The starting design is a 70-residue minibinder that sets three helices and a loop against a mostly helical face of its target, a response regulatory domain-containing protein from unclassified Elusimicrobiota. All structures and binding changes described here are computed, not measured.

Target: MAEEIKIKVIAVDDDETILDIYETGLAADGYDIKTFFSPKKAKEYFSALKPGEAPHVILMDIMMPGIDGISLMHDIHSMDNTAHVPIIAVSGLSDAATLNDALLFGAMDYMVKPFEMETLEAKIKRAFELAQKRAPKPN

Starting design: QNFRDFYFELFLKIRNADSPEEREEYERIREEARELLSELLLGDNGEVDYERRDEVSDRLADFFAERLAQ

A model of the two together, with the target as the first chain:
């Protein structure tokens, strides 16, 4: 019997429609979802996290203005509490340069808008499973 | 320690380049990195190949260390 854990997801996107889709869709499917419209607000949240409070997966819009999404991704990867948390980059662009940049900045995976919730959830679950492989296993 | 820190550094070097010649050199390195990532990480169907991720990380780190050595 597979152990079912309520996956904690944080999403950062300056598109209110996308945040609403995350909140309603993921919550309905049993995820613990928290959203941030602002990269600044998200950074404040991550900086205040205590040990053990990190999310399991982060959804990050890489098309936010300026370098805010790129800088936030770098900050998350530089903090001991969140450095191991997988980031799924989300974008309305699917060209090779955009995809490759997201992965080169350290995203584990990539999602193109618009997306089906089934596809998004599959990527979330896979990222969660891969992150668990890096943790010590009980004997 | 891994390639993402190098790539962020490269991103900043492009923004802060002192001359068009220096910027073009860093942009060429960026293009090579993008091509290497695509060849190493993406499967036949264009999806990320997670089983190759450790190999890709090592290869990219070596690539950047050689190109960005100071």
């Amino acid at each position: 019997m597979a152990e079912e854990i309520k996956i904690k997801v944080i999403a950062v996107d300056d598109d209110e429609t996308i945040l609403d889709i995350y909140e309603t869709g993921l919550a309905a499917d049993g995820y613990d979802i928290k959203t941030f419209f602002s990269p600044k607000k998200a950074k404040e949240y991550f900086s205040a996290l205590k040990p053990g409070e990190a999310p399991h997966v982060i959804l990050m819009d890489i098309m936010m203005p300026g370098i805010d999404g790129i800088s936030l991704m770098h900050d998350i990867h530089s903090m001991d509490n969140t450095a191991h948390v997988p980031i799924i980059a989300v974008s309305g662009l699917s060209d090779a340069a955009t995809l490759n940049d997201a992965l080169l900045f350290g995203a584990m995976d990539y999602m193109v808008k618009p997306f089906e919730m089934e596809t998004l959830e599959a990527k979330i679950k896979r990222a969660f499973e891969l992150a668990q492989k890096r943790a010590p296993k009980p004997n | 320690q891994n390639f993402r820190d190098f790539y962020f550094e490269l991103f900043l070097k492009i923004r802060n380049a002192d001359s068009p010649e220096e910027r073009e050199e860093y942009e060429r390195i960026r293009e090579e990195a993008r091509e290497l990532l695509s060849e190493l990480l993406l499967g036949d169907n264009g999806e990320v190949d997670y089983e190759r991720r450790d190999e890709v990380s090592d290869r990219l780190a070596d690539f950047f260390a050689e190109r960005l050595a100071q």

The binder's first helix lies along target Ile67, Ile70, His74, His77, Leu104 and Phe105. Its second helix meets the target stretch from Asn100 to Leu104, the loop reaches Leu99 and Lys123, and the third helix extends to Met108, Asp109 and Arg126. Each mutation is made in the binder, on the best design so far, called the template.

## Mutant 1: Arg34 to Ile

Arg34, in the second helix, forms a salt bridge with target Asp101, rests against Asn100 and shares a backbone hydrogen bond with it. Does changing it to Ile do anything to binding?

Prediction: Yes, it weakens it. Ile34 touches target Asn100 and Leu104, while binder Arg30 takes over the salt bridge. These substitutes apparently cannot match arginine's fit at position 34. The starting design remains the template.

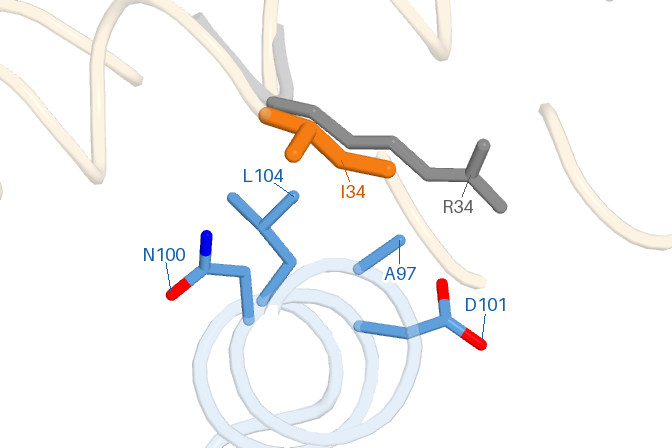
Arg34 (gray) to Ile (orange), with target Ala97, Asn100, Asp101 and Leu104 in blue. Dashes in these pictures mark polar contacts in a single prediction; the discussion ignores those that don't recur across predictions.

## Mutant 2: Leu37 to Asn

Leu37, also in the second helix, lies against target Asn100, Leu103 and Leu104. Is the Asn mutant a better binder, a worse one, or equivalent?

Prediction: A better binder. Asn37 gives up Leu103 but keeps Leu104 and hydrogen-bonds to Asn100. The backbone hydrogen bond with Asn100 shifts from binder Arg34 to Ser38. A compact amide probably suits this spot because it can pair with the target's own amide. This mutant becomes the template.

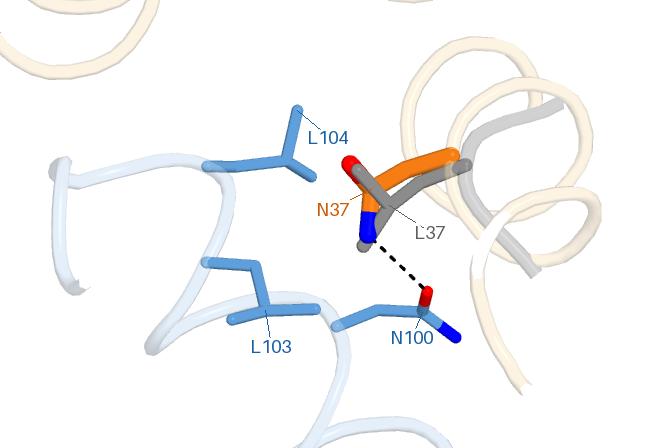
Leu37 to Asn, beside target Asn100, Leu103 and Leu104.

## Mutant 3: Phe8 to Tyr

In the template, Phe8 of the first helix contacts target Ile70, Ser71 and His74. Is binding lower or higher with Tyr here?

Prediction: Neither; it is essentially the same. Tyr8 keeps Ile70 and His74 and trades Ser71 for Phe105. The ring seems to do the same job, and the hydroxyl finds no partner on the target. Phe8 stays.

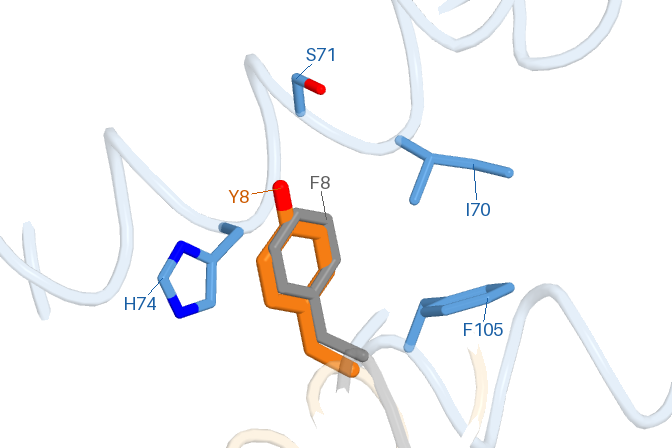
Phe8 to Tyr, among target Ile70, Ser71, His74 and Phe105.

## Mutant 4: Asn37 to Phe

Asn37 hydrogen-bonds to target Asn100 and touches Leu104. Is a change to Phe worth making?

Prediction: Probably not; binding is expected to fall sharply. Phe37 contacts Asn100, Leu103 and Leu104, but the hydrogen bonds from both position 37 and binder Ser38 to Asn100 disappear. The ring likely crowds a site that suits a small polar group. Asn37 is kept.

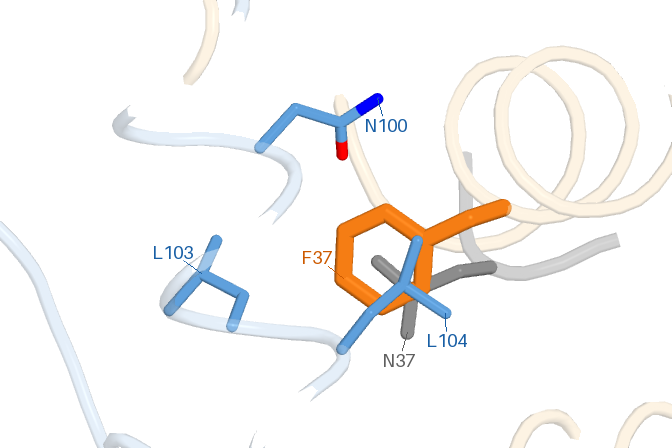
Asn37 to Phe, with target Asn100, Leu103 and Leu104.

## Mutant 5: Arg34 to Ser

Arg34 now leans on target Ala97 and Asn100 and still pairs with Asp101. Does Ser in its place reduce binding?

Prediction: Yes, by a large margin. Ser34 hydrogen-bonds to Asn100, and binder Arg30 again picks up Asp101. Serine is probably too short to replace arginine's reach across this surface. The template is unchanged.

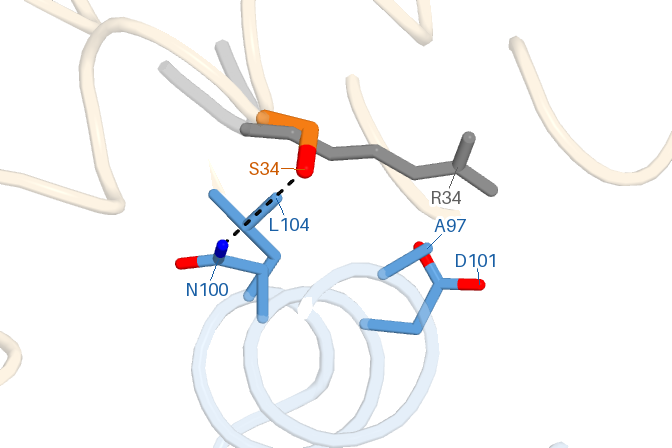
Arg34 to Ser, near target Ala97, Asn100, Asp101 and Leu104.

## Mutant 6: Tyr50 to Met

Tyr50, in the third helix, contacts target Met108, Asp109, Arg126 and Leu130, and hydrogen-bonds to Asp109. Which way does binding move with Met?

Prediction: Nowhere; it stays about flat. Met50 loses the hydrogen bond and Leu130 but holds the other contacts, and binder Phe8 gains one with target Phe105. A long, flexible side chain appears to cover this patch adequately. Tyr50 is retained.

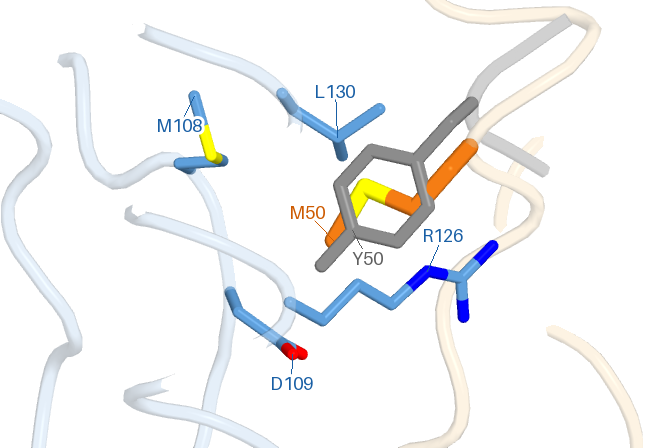
Tyr50 to Met, against target Met108, Asp109, Arg126 and Leu130.

## Mutant 7: Arg34 to Glu

Arg34 spans target Ala97 and Asn100, with its positive charge beside Asp101. Does Glu here affect binding at all?

Prediction: Yes, it weakens it greatly. Glu34 touches Leu104 and makes a backbone hydrogen bond with Asn100, but puts a negative charge near Asp101. Binder Tyr7 no longer packs against Asp101, and Ser38 loses its bond to Asn100. Repulsion plausibly adds to the cost of removing arginine. Arg34 stays.

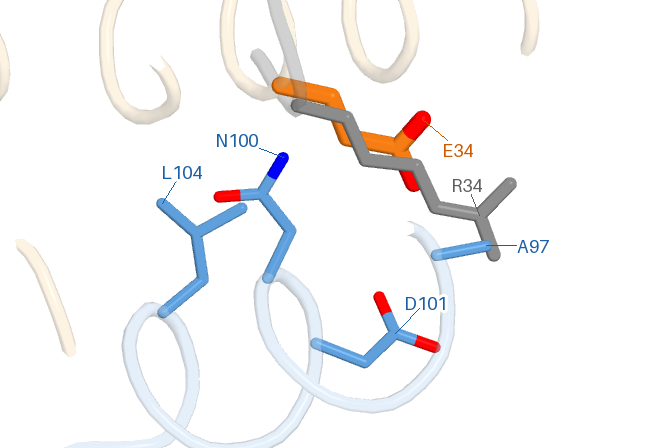
Arg34 to Glu, with target Ala97, Asn100, Asp101 and Leu104.

## Mutant 8: Phe3 to Leu

Phe3, near the start of the first helix, rests on target Leu104. With Leu, is the binder better, worse or equivalent?

Prediction: Roughly equivalent. Leu3 also touches Leu104, although binder Leu60 loses its contact with that residue. An aromatic ring does not seem necessary for this nonpolar contact. The template keeps Phe3.

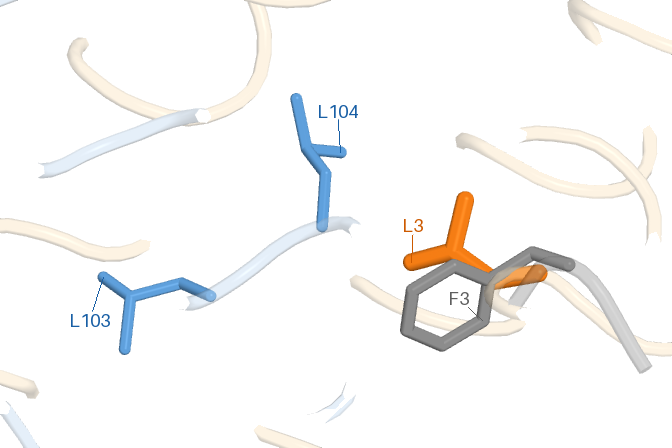
Phe3 to Leu, next to target Leu103 and Leu104.

## Mutant 9: Phe8 to Asp

The Phe8 ring covers target Ile70, Ser71 and His74. Is binding lower or higher after a change to Asp?

Prediction: Much lower. The model no longer places the binder with confidence, so new contacts cannot be described. A short, charged side chain is presumably a poor replacement for a ring over nonpolar Ile70, as burying it would strip away water. The mutation is dropped.

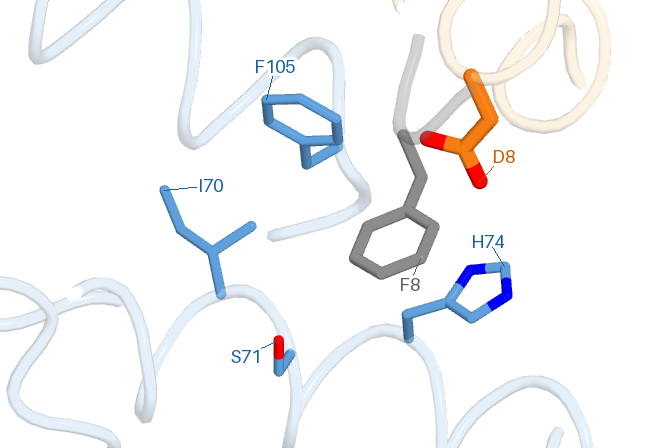
Phe8 to Asp, with target Ile70, Ser71, His74 and Phe105.

## Mutant 10: Arg34 to Lys

Arg34 combines contacts to target Ala97 and Asn100 with the Asp101 salt bridge. Is Lys worth substituting?

Prediction: Probably not; a steep drop in binding is expected. Lys34 keeps the salt bridge, joined by binder Arg30, makes a backbone hydrogen bond with Asn100, and touches Leu104 instead of Ala97. These contacts do not explain so large a loss. Charge alone appears insufficient, and arginine's longer reach and flat guanidinium group may matter. Arg34 remains.

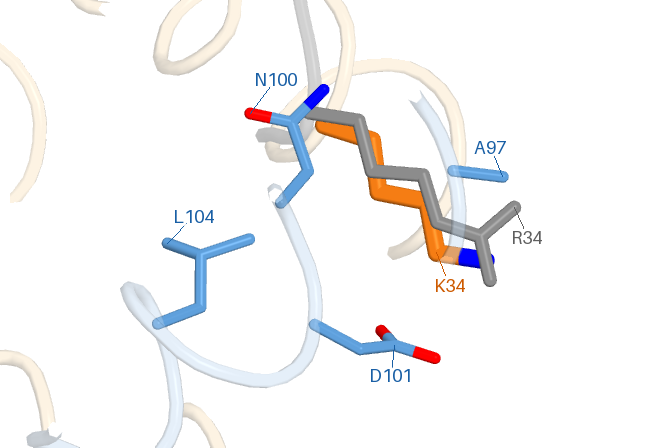
Arg34 to Lys, near target Ala97, Asn100, Asp101 and Leu104.

## Mutant 11: Phe11 to Ile

Phe11, in the first helix, sits on a hydrophobic patch made of target Ile67, Ile70 and Phe105. Does Ile reduce binding?

Prediction: Yes, it does. Ile11 reaches only Phe105. Although nonpolar, the shorter, branched side chain probably cannot span the patch as the ring does. Phe11 is kept.

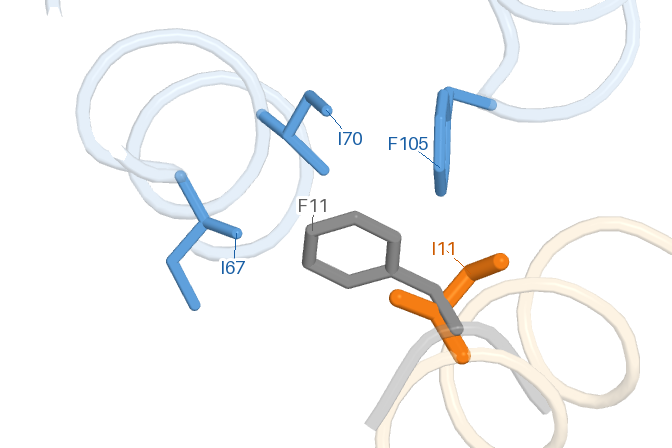
Phe11 to Ile, facing target Ile67, Ile70 and Phe105.

## Mutant 12: Arg15 to Lys

Arg15, one helical turn beyond Phe11, touches target Ile67. In which direction does Lys move binding?

Prediction: In neither; it stays about level. Lys15 makes no lasting contact with the target, which suggests that the Ile67 contact at this position contributes little. The template stands.

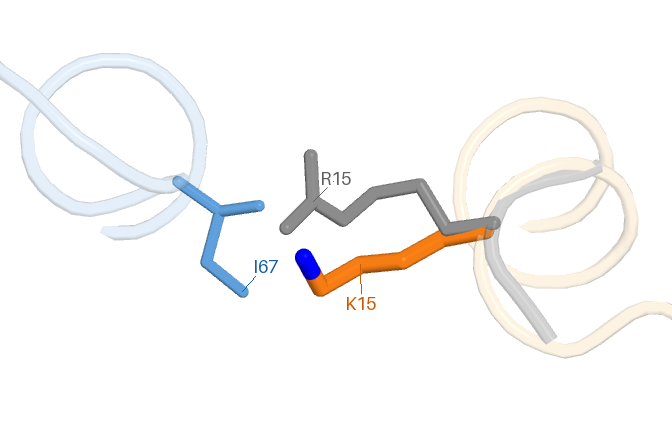
Arg15 to Lys, near target Ile67.

## Mutant 13: Arg15 to Met

Arg15 is charged, but its partner, target Ile67, is nonpolar. Does a change to Met do anything to binding?

Prediction: Not really; it is about neutral. Met15 also fails to settle against the target. The position probably lies at the rim of the interface, where charge matters little. Arg15 stays.

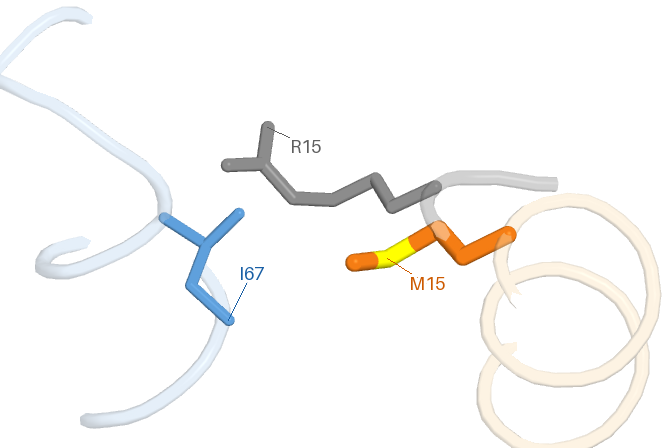
Arg15 to Met, with target Ile67.

## Mutant 14: Phe3 to Tyr

The Phe3 ring lies against target Leu104. Does Tyr make a better, worse or equivalent binder?

Prediction: An equivalent one, more or less. Tyr3 keeps the Leu104 contact and adds no hydrogen bond to the target, so it likely acts much as phenylalanine does. The mutation is not carried forward.

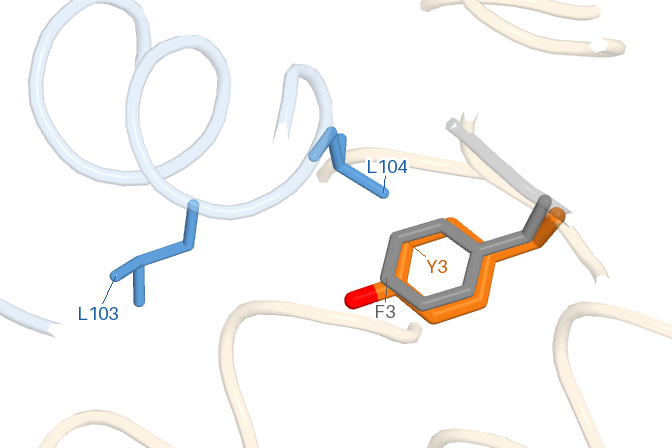
Phe3 to Tyr, beside target Leu103 and Leu104.

## Mutant 15: Asn37 to Tyr

Asn37 sits against target Leu104, with a hydrogen bond to Asn100. Is binding lower or higher with Tyr?

Prediction: Far lower. Tyr37 touches Leu103 and Leu104 but loses Asn100. Hydrogen bonds also vanish from binder Ser38 to target Asn100, from Tyr50 to Asp109, and from Arg53 to the Ala107 backbone. The bulky ring probably shifts the binder enough to disturb even the third helix. Asn37 is retained.

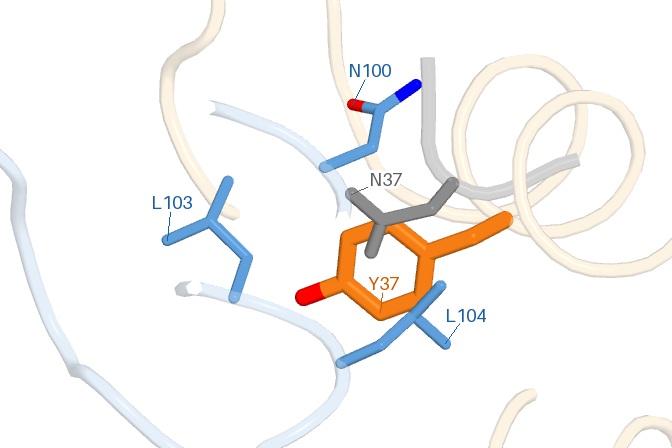
Asn37 to Tyr, among target Asn100, Leu103 and Leu104.

## Mutant 16: Tyr7 to Asn

Tyr7, in the first helix, contacts target Asp101, Leu104 and Phe105 and hydrogen-bonds to Asp101. Is Asn a worthwhile replacement?

Prediction: Probably not; binding is expected to fall. Asn7 still touches Leu104 and Phe105 and bonds to the Leu104 backbone, but it cannot reach Asp101. The second helix also rearranges its contacts around target Asn100. The new bonds apparently do not make up for the lost ring and hydroxyl. Tyr7 stays.

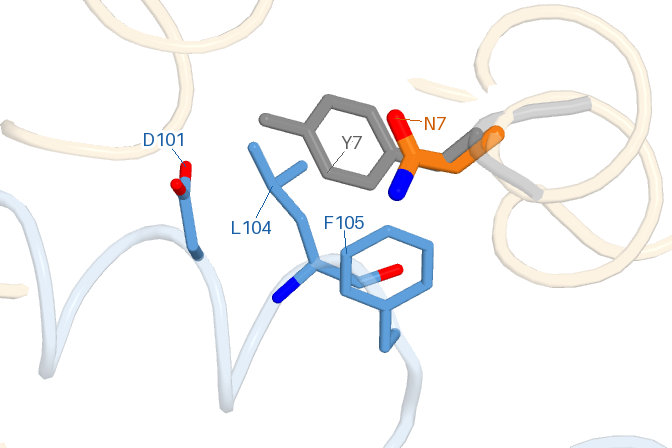
Tyr7 to Asn, with target Asp101, Leu104 and Phe105.

## Mutant 17: Arg53 to Tyr

Arg53, in the third helix, hydrogen-bonds to the backbone of target Ala107 and Met108. Does Tyr reduce binding?

Prediction: No, binding roughly holds. Tyr53 only grazes target Ala107 and Arg134. The lost bonds may be worth little, perhaps because water can satisfy the same backbone groups. The template keeps Arg53.

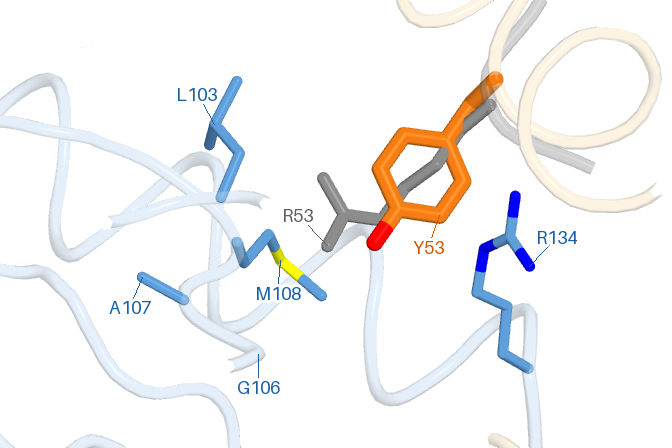
Arg53 to Tyr, near target Ala107, Met108 and Arg134.

## Mutant 18: Phe3 to His

Phe3 makes a purely nonpolar contact with target Leu104. Which way does binding move with His?

Prediction: Upward. His3 still rests on Leu104 and also hydrogen-bonds to its backbone. Leu and Tyr kept the contact without making that bond, so a well-placed ring nitrogen is the likely source of the gain. This mutant becomes the template.

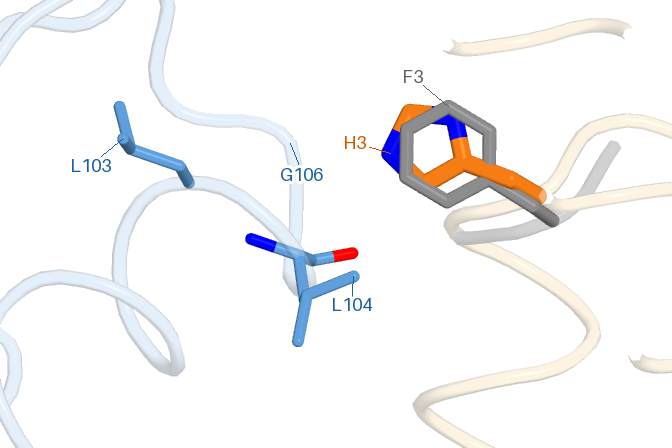
Phe3 to His, beside target Leu103, Leu104 and Gly106.

## The best design

Final design: QNHRDFYFELFLKIRNADSPEEREEYERIREEARELNSELLLGDNGEVDYERRDEVSDRLADFFAERLAQ

It carries two mutations, Leu37 to Asn and Phe3 to His, and is predicted to bind far better than the starting design, with a confidently modelled interface.

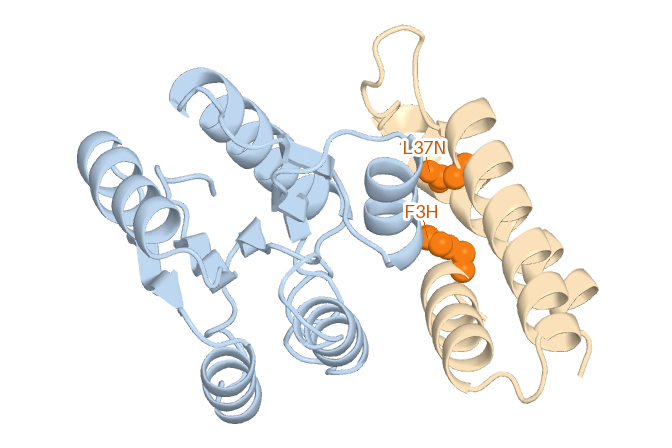
The whole final complex, with the target in pale blue, the binder in pale orange, and His3 and Asn37 as orange spheres.

## What this target wants

The predictions favor large rings on the binder's first helix: Phe or Tyr at position 8 over target Ile70 and His74, Phe11 across Ile67, Ile70 and Phe105, and Tyr7 reaching Asp101. They also favor compact polar groups that add a hydrogen bond while still touching target Leu104, namely His3 to its backbone and Asn37 to Asn100. Binder position 34, opposite Asp101, calls for arginine specifically.

Binder positions 15, 50 and 53 tolerate the replacements tried, with little predicted change. The models argue against bulky aromatics at 37, Asp at 8, smaller side chains at 7 and 11, and replacing Arg34, even with lysine.